Interviewer: One helical tyrosine stands out in this site on a DUF4180 domain-containing protein. How does the nanobody meet it?

The target is: MEIKYIPSRQGQIAEITGENVFIQNQDDALNLMMNCLYGGADKLILHQTNIIPDFFNLRTKLAGDILQKFSNYQARLAIVGDFSIYNSKSLHDFIRESNRTKHINFVNTREEALELFGGLH

The starting nanobody is: QLQLVESGGGLVQAGGSMRLSCAASGSSIDYGVGWHRQAPGKQRELVAAIVRDFTGYDDSVKGRFTISRDNTKNTVYLQMNSLKVEDTAVYYCARGKRGGRGEFYWGQGTQVTVSS

Modelled complex:
Amino acid sequence: MEIKYIPSRQGQIAEITGENVFIQNQDDALNLMMNCLYGGADKLILHQTNIIPDFFNLRTKLAGDILQKFSNYQARLAIVGDFSIYNSKSLHDFIRESNRTKHINFVNTREEALELFGGLH
Amino acid sequence: QLQLVESGGGLVQAGGSMRLSCAASGSSIDYGVGWHRQAPGKQRELVAAIVRDFTGYDDSVKGRFTISRDNTKNTVYLQMNSLKVEDTAVYYCARGKRGGRGEFYWGQGTQVTVSS
Repeated sequence: MEIKYIPSRQGQIAEITGENVFIQNQDDALNLMMNCLYGGADKLILHQTNIIPDFFNLRTKLAGDILQKFSNYQARLAIVGDFSIYNSKSLHDFIRESNRTKHINFVNTREEALELFGGLH
Repeated sequence: QLQLVESGGGLVQAGGSMRLSCAASGSSIDYGVGWHRQAPGKQRELVAAIVRDFTGYDDSVKGRFTISRDNTKNTVYLQMNSLKVEDTAVYYCARGKRGGRGEFYWGQGTQVTVSS
């Protein structure tokens, strides 16, 4: 797991990358959030492949729980991936509603995440 | 090298108040700083954080605890009001290491004991 800090118009962006699933539960997401916040970044970019598939199953409540933690600490999350591979209508409705806010956003490319967060270059 | 030293802990009656301090040496505290706690037999948990102009709190302490900092003293504070027995723990301040490794600087901790 590696954390790259990227400047933005307000604060810093932390892009988290790696080959493994390193977000398996709420505590993993909270610890990563805190690492980035303590490093000075209140905007996080995660990739779909680094998150346990159960996150995308709303019955687990994992996505909702993580959203609340990010809101509690005024942190923003962008998840980069291909979400069209899921057939769940409830998940697509959740993604649409989540994308109306500035807590957890689902985007298709890293460039979209950087644009969303006001990244510089 | 950054060093963090917590102080201000002790014994307090339930319903009472206490203020913890985290003094930093060797580096500025302009980055994010947080307070964590560890009760006996439990995992260390985040309690409050301050990052630039933002503060955040765990739901269990919201409205009772206030995190603040004084950059002229290079110190972060945790004001704890309406203390409960379940707030009994060792309290640690923490700060992220620059360089993107996900590591923390930790203090040695200060014991807070809330008696009924």

Designer: That is target Tyr38, surrounded by binder His36, Ala94 and Phe104. Numbering runs sequentially along each chain, without an antibody scheme. All structures and outcomes here are predictions, and experiments might disagree.

Interviewer: Substitutions are always in the binder, and the residues they touch are the target's. Each round starts from the best design so far, the parent sequence. Suppose it acquires isoleucine in place of Gly32, which grazes Leu37 and Tyr38, and arginine in place of Gly96, which grazes Tyr38 and Gly39. Which way does binding move?

Designer: Downward, the prediction says. Ile32 meets Tyr38 and Arg96 meets Gly40, but the nanobody sits differently, perhaps to accommodate the bulk.

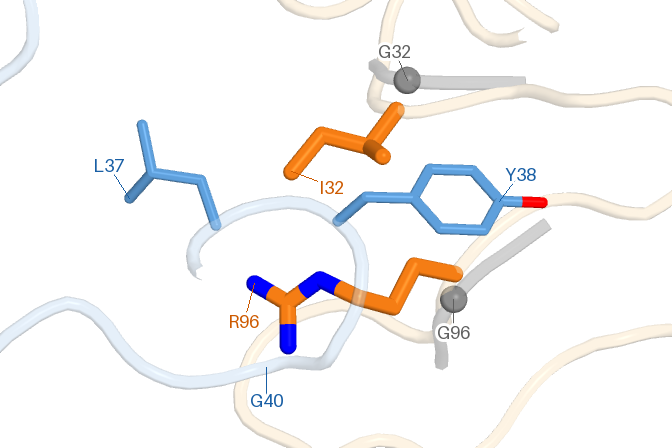
Positions 32 and 96, with old residues gray, new isoleucine and arginine orange, and target Leu37, Tyr38 and Gly40 blue, the old binder overlaid on the new pose. In every panel, a dashed line is a polar contact in that particular model; some don't hold up in repeat predictions, and the text doesn't count them.

Interviewer: Phe54 rests against Gln74, and Gly100 skims Glu2, Ile3 and Tyr5. Is leucine in place of Phe54, with glutamine in place of Gly100 and arginine in place of Gly96, an improvement or a regression?

Designer: A predicted regression. No reliable arrangement emerges, so contacts cannot explain it.

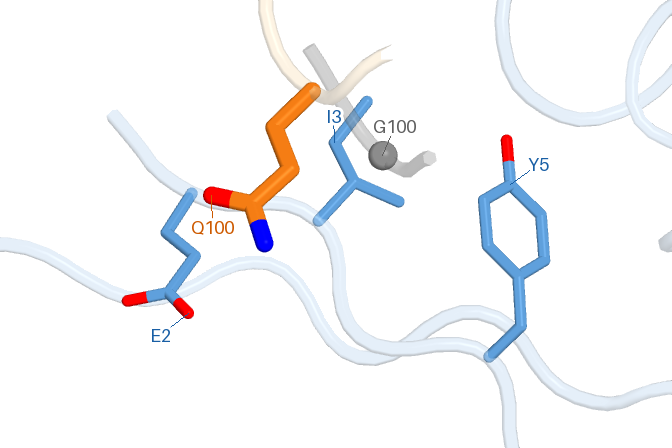
Glutamine in place of Gly100, with target Glu2, Ile3 and Tyr5.

Interviewer: Gly56 brushes Asn72 and Tyr73, and Glu103 brushes Asn35. Might threonine in place of Gly56 and asparagine in place of Glu103 bind more poorly?

Designer: Yes, poorer binding is expected. The placement is uncertain, so crowding at position 56 is only a guess.

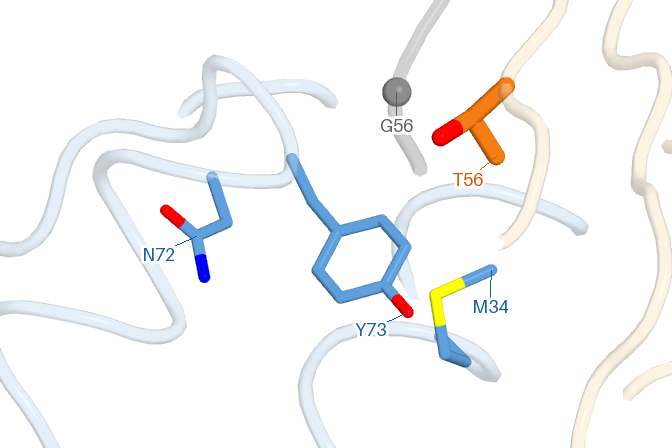
Threonine in place of Gly56, with target Met34, Asn72 and Tyr73.

Interviewer: Val51 leans on Leu37. What does phenylalanine in place of Val51 do, alongside leucine in place of Phe54 and serine in place of Gly100?

Designer: The trio strengthens the modelled complex and is carried forward. Phe51 reaches Leu37, Gly40 and Asp42, Leu54 keeps Gln74, and Ser100 hydrogen-bonds to Glu2. Binder Tyr31 and Gly34 also engage Tyr38. No single substitution can claim the credit.

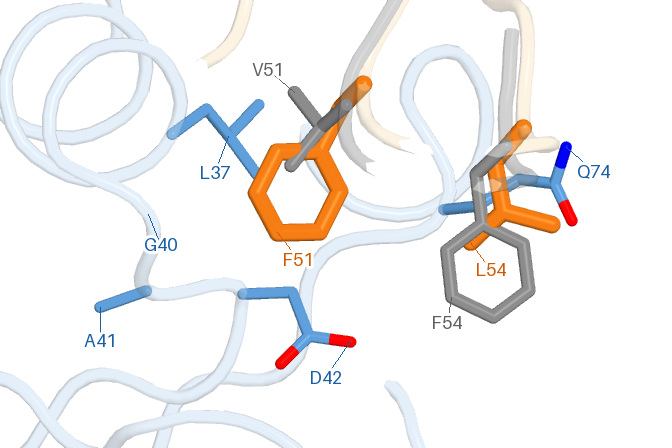
Phenylalanine in place of Val51 and leucine in place of Phe54, with target Leu37, Gly40, Asp42 and Gln74.

Interviewer: Gly34's backbone bonds to Tyr38, while Phe104 covers Asn31, Met34, Asn35 and Tyr38. After tryptophan in place of Gly34, glycine in place of Phe104 and glutamate in place of Gly32, does binding go down?

Designer: Yes, predicted binding falls steeply, with no dependable pose. Tryptophan may crowd Tyr38 while glycine strips away its cover.

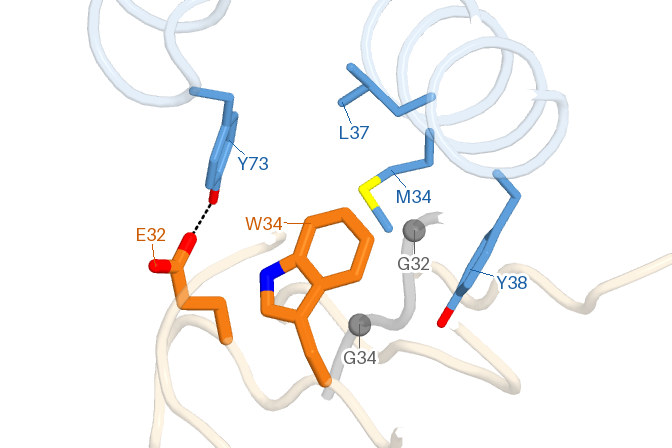
Tryptophan and glutamate at positions 34 and 32, with target Met34, Leu37, Tyr38 and Tyr73.

Interviewer: Gly96 now grazes Asn35 and Tyr38, and Gly99 grazes Ile3 and Tyr5. With aspartate in place of Gly96 and serine in place of Gly99, where would binding move?

Designer: Downward, as modelled. Asp96 contacts Tyr38 and Gly39, but Ser99 finds no lasting partner, and binder Tyr31 and Gly34 lose their hold on Tyr38, which may outweigh the gain.

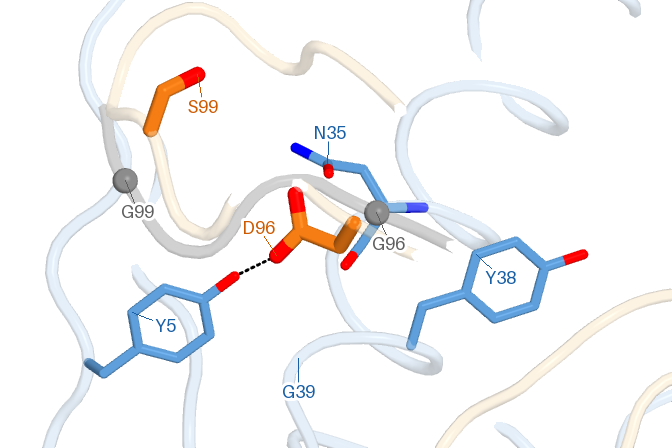
Aspartate and serine at positions 96 and 99, with target Tyr5, Asn35, Tyr38 and Gly39.

Interviewer: Arg95 just reaches Tyr38. Is leucine in place of Arg95, with asparagine in place of Gly96, a step forward or back?

Designer: A predicted step back. Asn96 bonds to Tyr38's backbone, Leu95 makes no stable contact, and the pose shifts. This loop may need glycine's flexibility at 96.

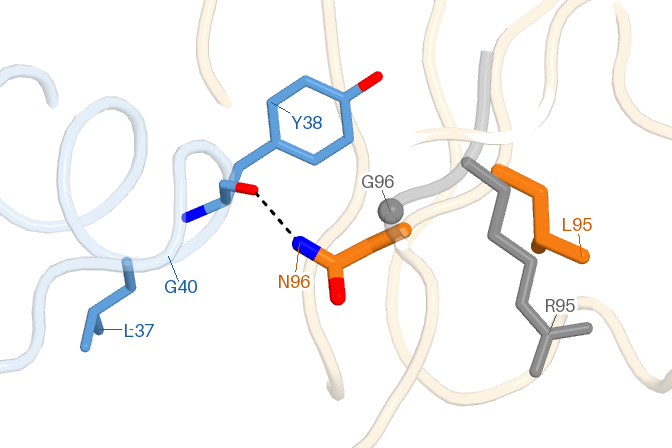
Leucine and asparagine at positions 95 and 96, with target Leu37, Tyr38 and Gly40, the old binder overlaid on the new pose.

Interviewer: Phe51 spans Leu37, Gly40 and Asp42, while Arg101 hardly reaches Met1. Might valine in place of Phe51 and tyrosine in place of Arg101 weaken binding?

Designer: No, better binding is expected, and both join the parent sequence. Val51 retains Leu37 and Gly40, while Tyr101 lies against Met1, Asn31, Leu32 and Asn35. Its ring plausibly suits this partly nonpolar patch, though the two changes aren't separated.

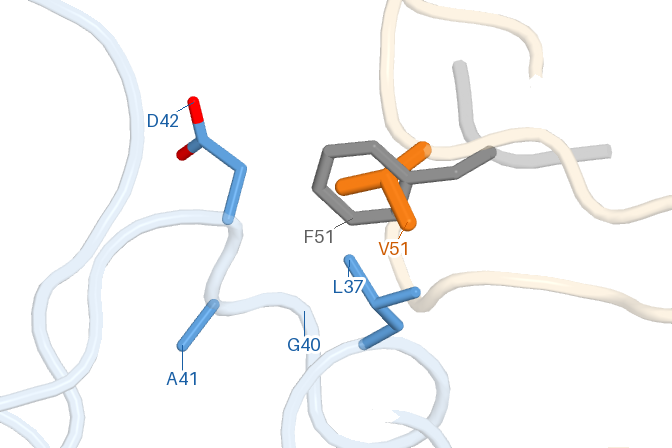
Valine in place of Phe51, with target Leu37, Gly40 and Asp42.

Interviewer: Gly32 now makes backbone hydrogen bonds with Leu37 and Tyr38, and Phe104 covers Met34, Asn35 and Tyr38. What do isoleucine in place of Gly32 and leucine in place of Phe104 do?

Designer: They strengthen the predicted complex, and both stay. Ile32 nestles against Leu37, Tyr38 and Gly40, and Leu104 keeps Tyr38. Binder Gly34 and Ala94 engage Tyr38 too, and Gly99 bonds to Gly39, suggesting a closer fit. Ile32 also appears in the losing first round, so context seems to matter.

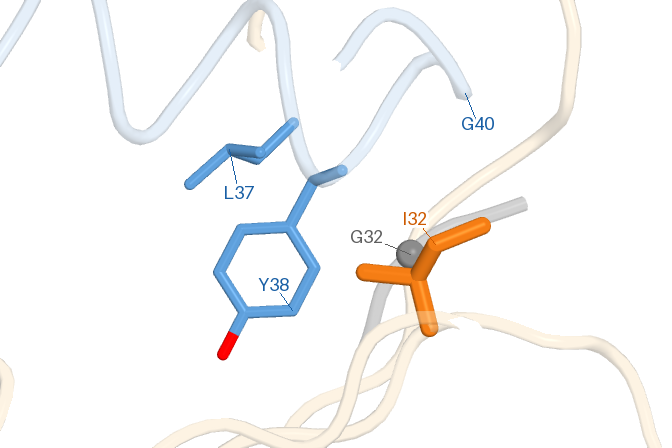
Isoleucine in place of Gly32, with target Leu37, Tyr38 and Gly40.

Interviewer: Leu54 rests on Gln74, and Lys97 skims Tyr38 and Gly39. After asparagine in place of Leu54 and leucine in place of Lys97, does binding drop?

Designer: No, it stays level in the prediction, and the parent sequence stands. Both keep their predecessors' contacts, suggesting tolerant positions.

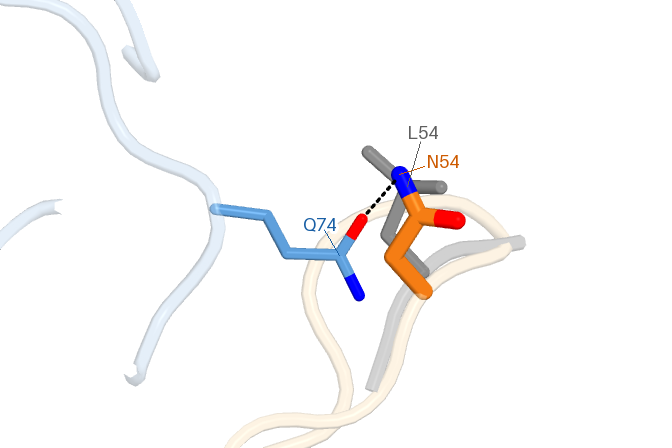
Asparagine in place of Leu54, with target Gln74.

Interviewer: Tyr101 now covers Met1, Ile3, Leu32, Asn35 and Cys36, and Gly102 brushes Asn35. Given aspartate in place of Tyr101 and alanine in place of Gly102, where does binding go?

Designer: Sharply downward, as computed. Ala102 still brushes Asn35, but Asp101 holds nothing steadily, and Ser100 loses a backbone bond to Tyr5. A short, charged side chain probably cannot cover that greasy patch.

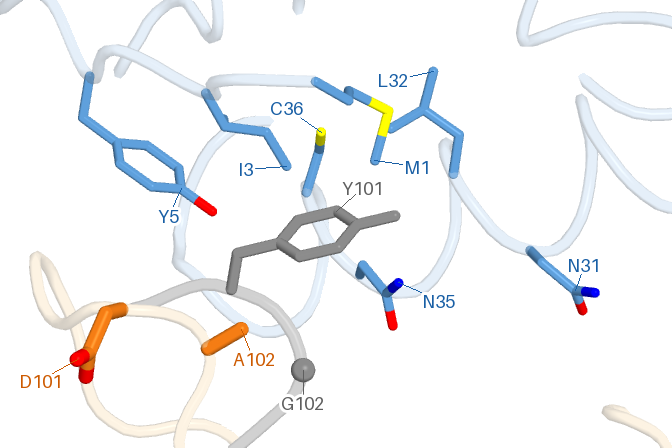
Aspartate and alanine at positions 101 and 102, with target Met1, Ile3, Leu32, Asn35 and Cys36.

Interviewer: Take asparagine in place of Ile32, arginine in place of Ser100 and arginine in place of Tyr101, altering the contacts with Leu37, Tyr5 and that patch. Improvement or regression?

Designer: A large predicted regression. Asn32 keeps Leu37 and Tyr38, bonding to Leu37's backbone, but both arginines merely graze Tyr5. Losing the ring is again a likely cost.

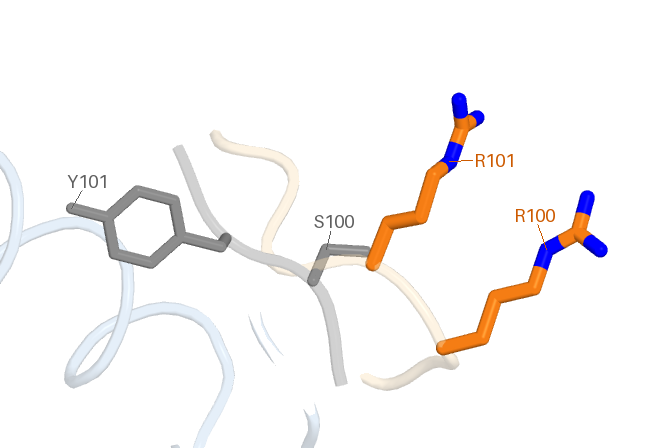
Arginines in place of Ser100 and Tyr101, the old binder overlaid on the new pose.

Interviewer: Val33 lightly touches Tyr38, and Ser100 bonds to Tyr5. Might threonine in place of Val33 and methionine in place of Ser100 bind more poorly?

Designer: Yes, much poorer binding is expected. Without a trustworthy structure, the cause stays open.

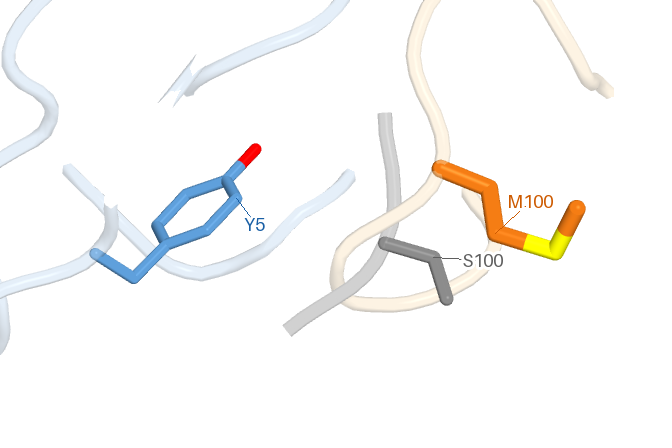
Methionine in place of Ser100, with target Tyr5.

Interviewer: Ile32 meets Leu37, Tyr38 and Gly40, and Leu54 meets Gln74. What do valine in place of Ile32 and isoleucine in place of Leu54 do to the complex?

Designer: Nothing notable is predicted, so neither is kept. Val32 gives up only Gly40 and Ile54 retains Gln74. Similar branched side chains apparently suffice.

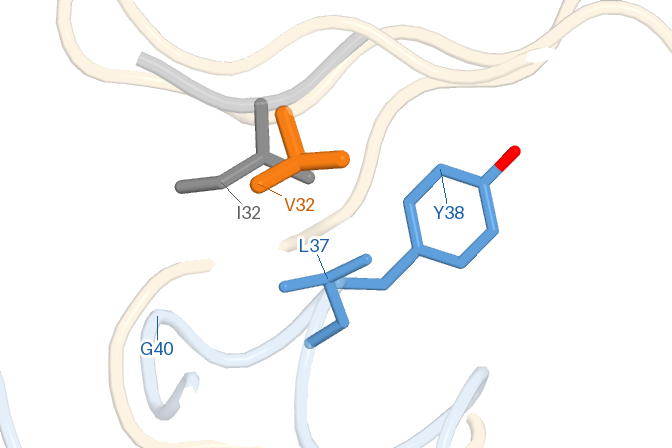
Valine in place of Ile32, with target Leu37, Tyr38 and Gly40.

Interviewer: Arg52 forms a salt bridge with Asp42, Arg95 grazes Tyr38, and Tyr101 covers its patch. After leucine in place of Arg52, tyrosine in place of Arg95 and leucine in place of Tyr101, does binding fall?

Designer: Yes, heavily in the prediction, with no settled pose. Removing both a charge pair and the ring at 101 could explain it.

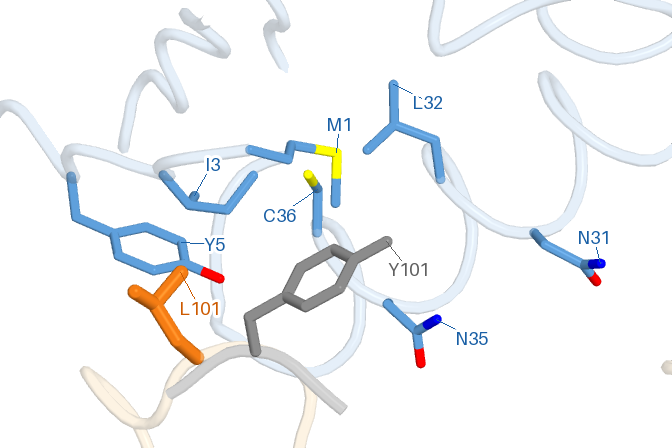
Leucine in place of Tyr101, overlaid on the earlier pose, with target Met1, Ile3, Leu32, Asn35 and Cys36.

Interviewer: Suppose leucine in place of Arg52, Asp42's partner, comes with histidine in place of Gly56, beside Asn72 and Tyr73. Which way then?

Designer: Far downward in predicted binding, and the placement is unreliable. Leucine cannot form the salt bridge, and histidine may not fit.

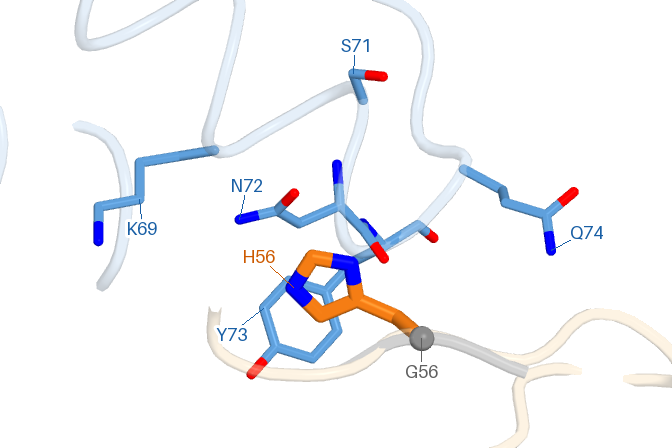
Histidine in place of Gly56, overlaid on the earlier pose, with target Asn72, Tyr73 and Gln74.

Interviewer: Gly99 pairs backbones with Gly39, and Gly102 skims Asn35. Is threonine in place of each a gain or a loss?

Designer: A large computed loss. Neither threonine holds the target, Ser100 loses Tyr5, and Tyr101 loses Leu32 and Cys36. The glycines may permit a turn that positions Tyr101.

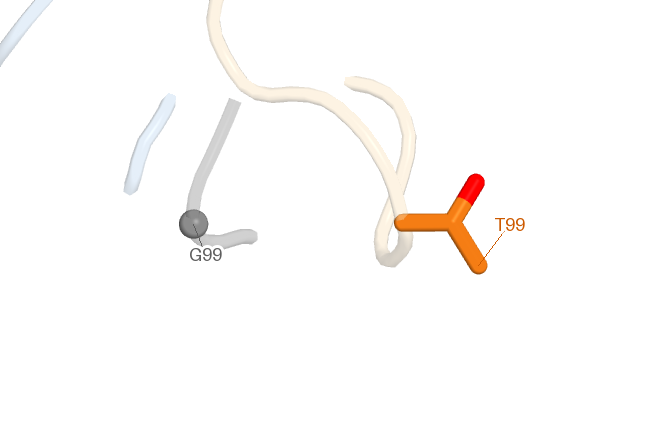
Threonine in place of Gly99, the old binder overlaid on the new pose.

Interviewer: Tyr57 shares a backbone bond with Asn72, and Gly96 brushes Tyr38. Might glycine in place of Tyr57 and leucine in place of Gly96 weaken binding?

Designer: Yes, far weaker binding is expected, with no clear pose to explain it. Every variant replacing Gly96 fares worse, though none changes it alone.

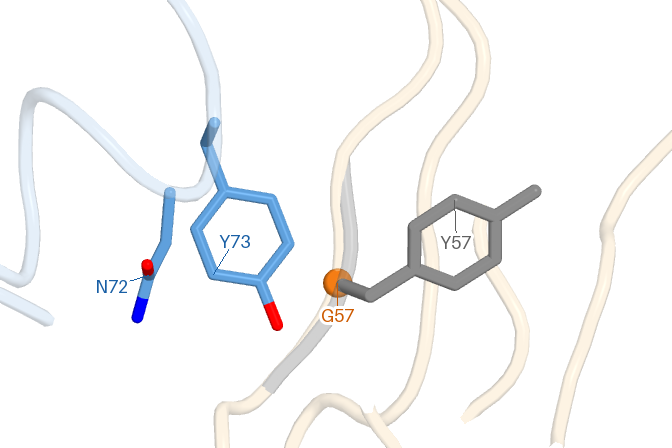
Glycine in place of Tyr57, overlaid on the earlier pose, with target Asn72 and Tyr73.

Interviewer: Which design ranks highest overall?

Designer: The one from round nine, which differs from the start by Ile32, Leu54, Ser100, Tyr101 and Leu104. It is predicted to bind far better, with a confidently modelled interface.

Its sequence is: QLQLVESGGGLVQAGGSMRLSCAASGSSIDYIVGWHRQAPGKQRELVAAIVRDLTGYDDSVKGRFTISRDNTKNTVYLQMNSLKVEDTAVYYCARGKRGSYGELYWGQGTQVTVSS

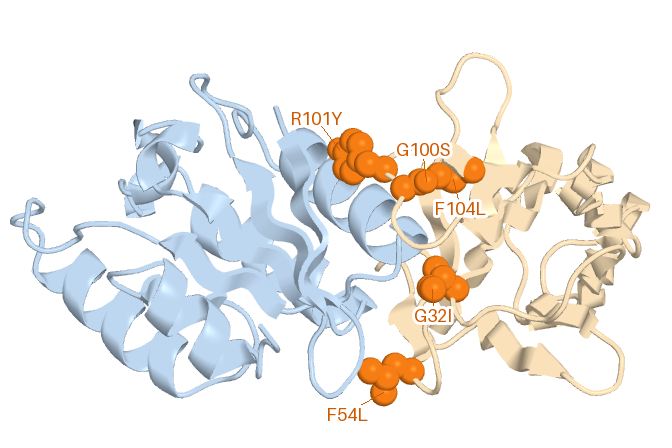
The final complex, target pale blue and binder pale orange, with side chains that differ from the start as orange spheres.

Interviewer: What does this target want from a binder?

Designer: The predictions favor enclosing target Tyr38 with a branched nonpolar residue at binder position 32, compact Gly34 and Ala94, hydrogen-bonding His36 and hydrophobic Leu104. They favor tyrosine at 101 over the target's Met1, Ile3, Leu32 and Cys36.

Around these, binder Arg52 and Asp58 pair with target Asp42 and Lys69, binder Leu46 and Ala49 rest on target Tyr73, and hydrogen bonds hold target Asn72 through Gln74. Binder positions 54 and 97 look forgiving.

The predictions disfavor charge at 101, long side chains at 100, losing Arg52, and replacing the glycines at 34, 56, 96, 99 and 102, although each warning rests on substitutions made in combination.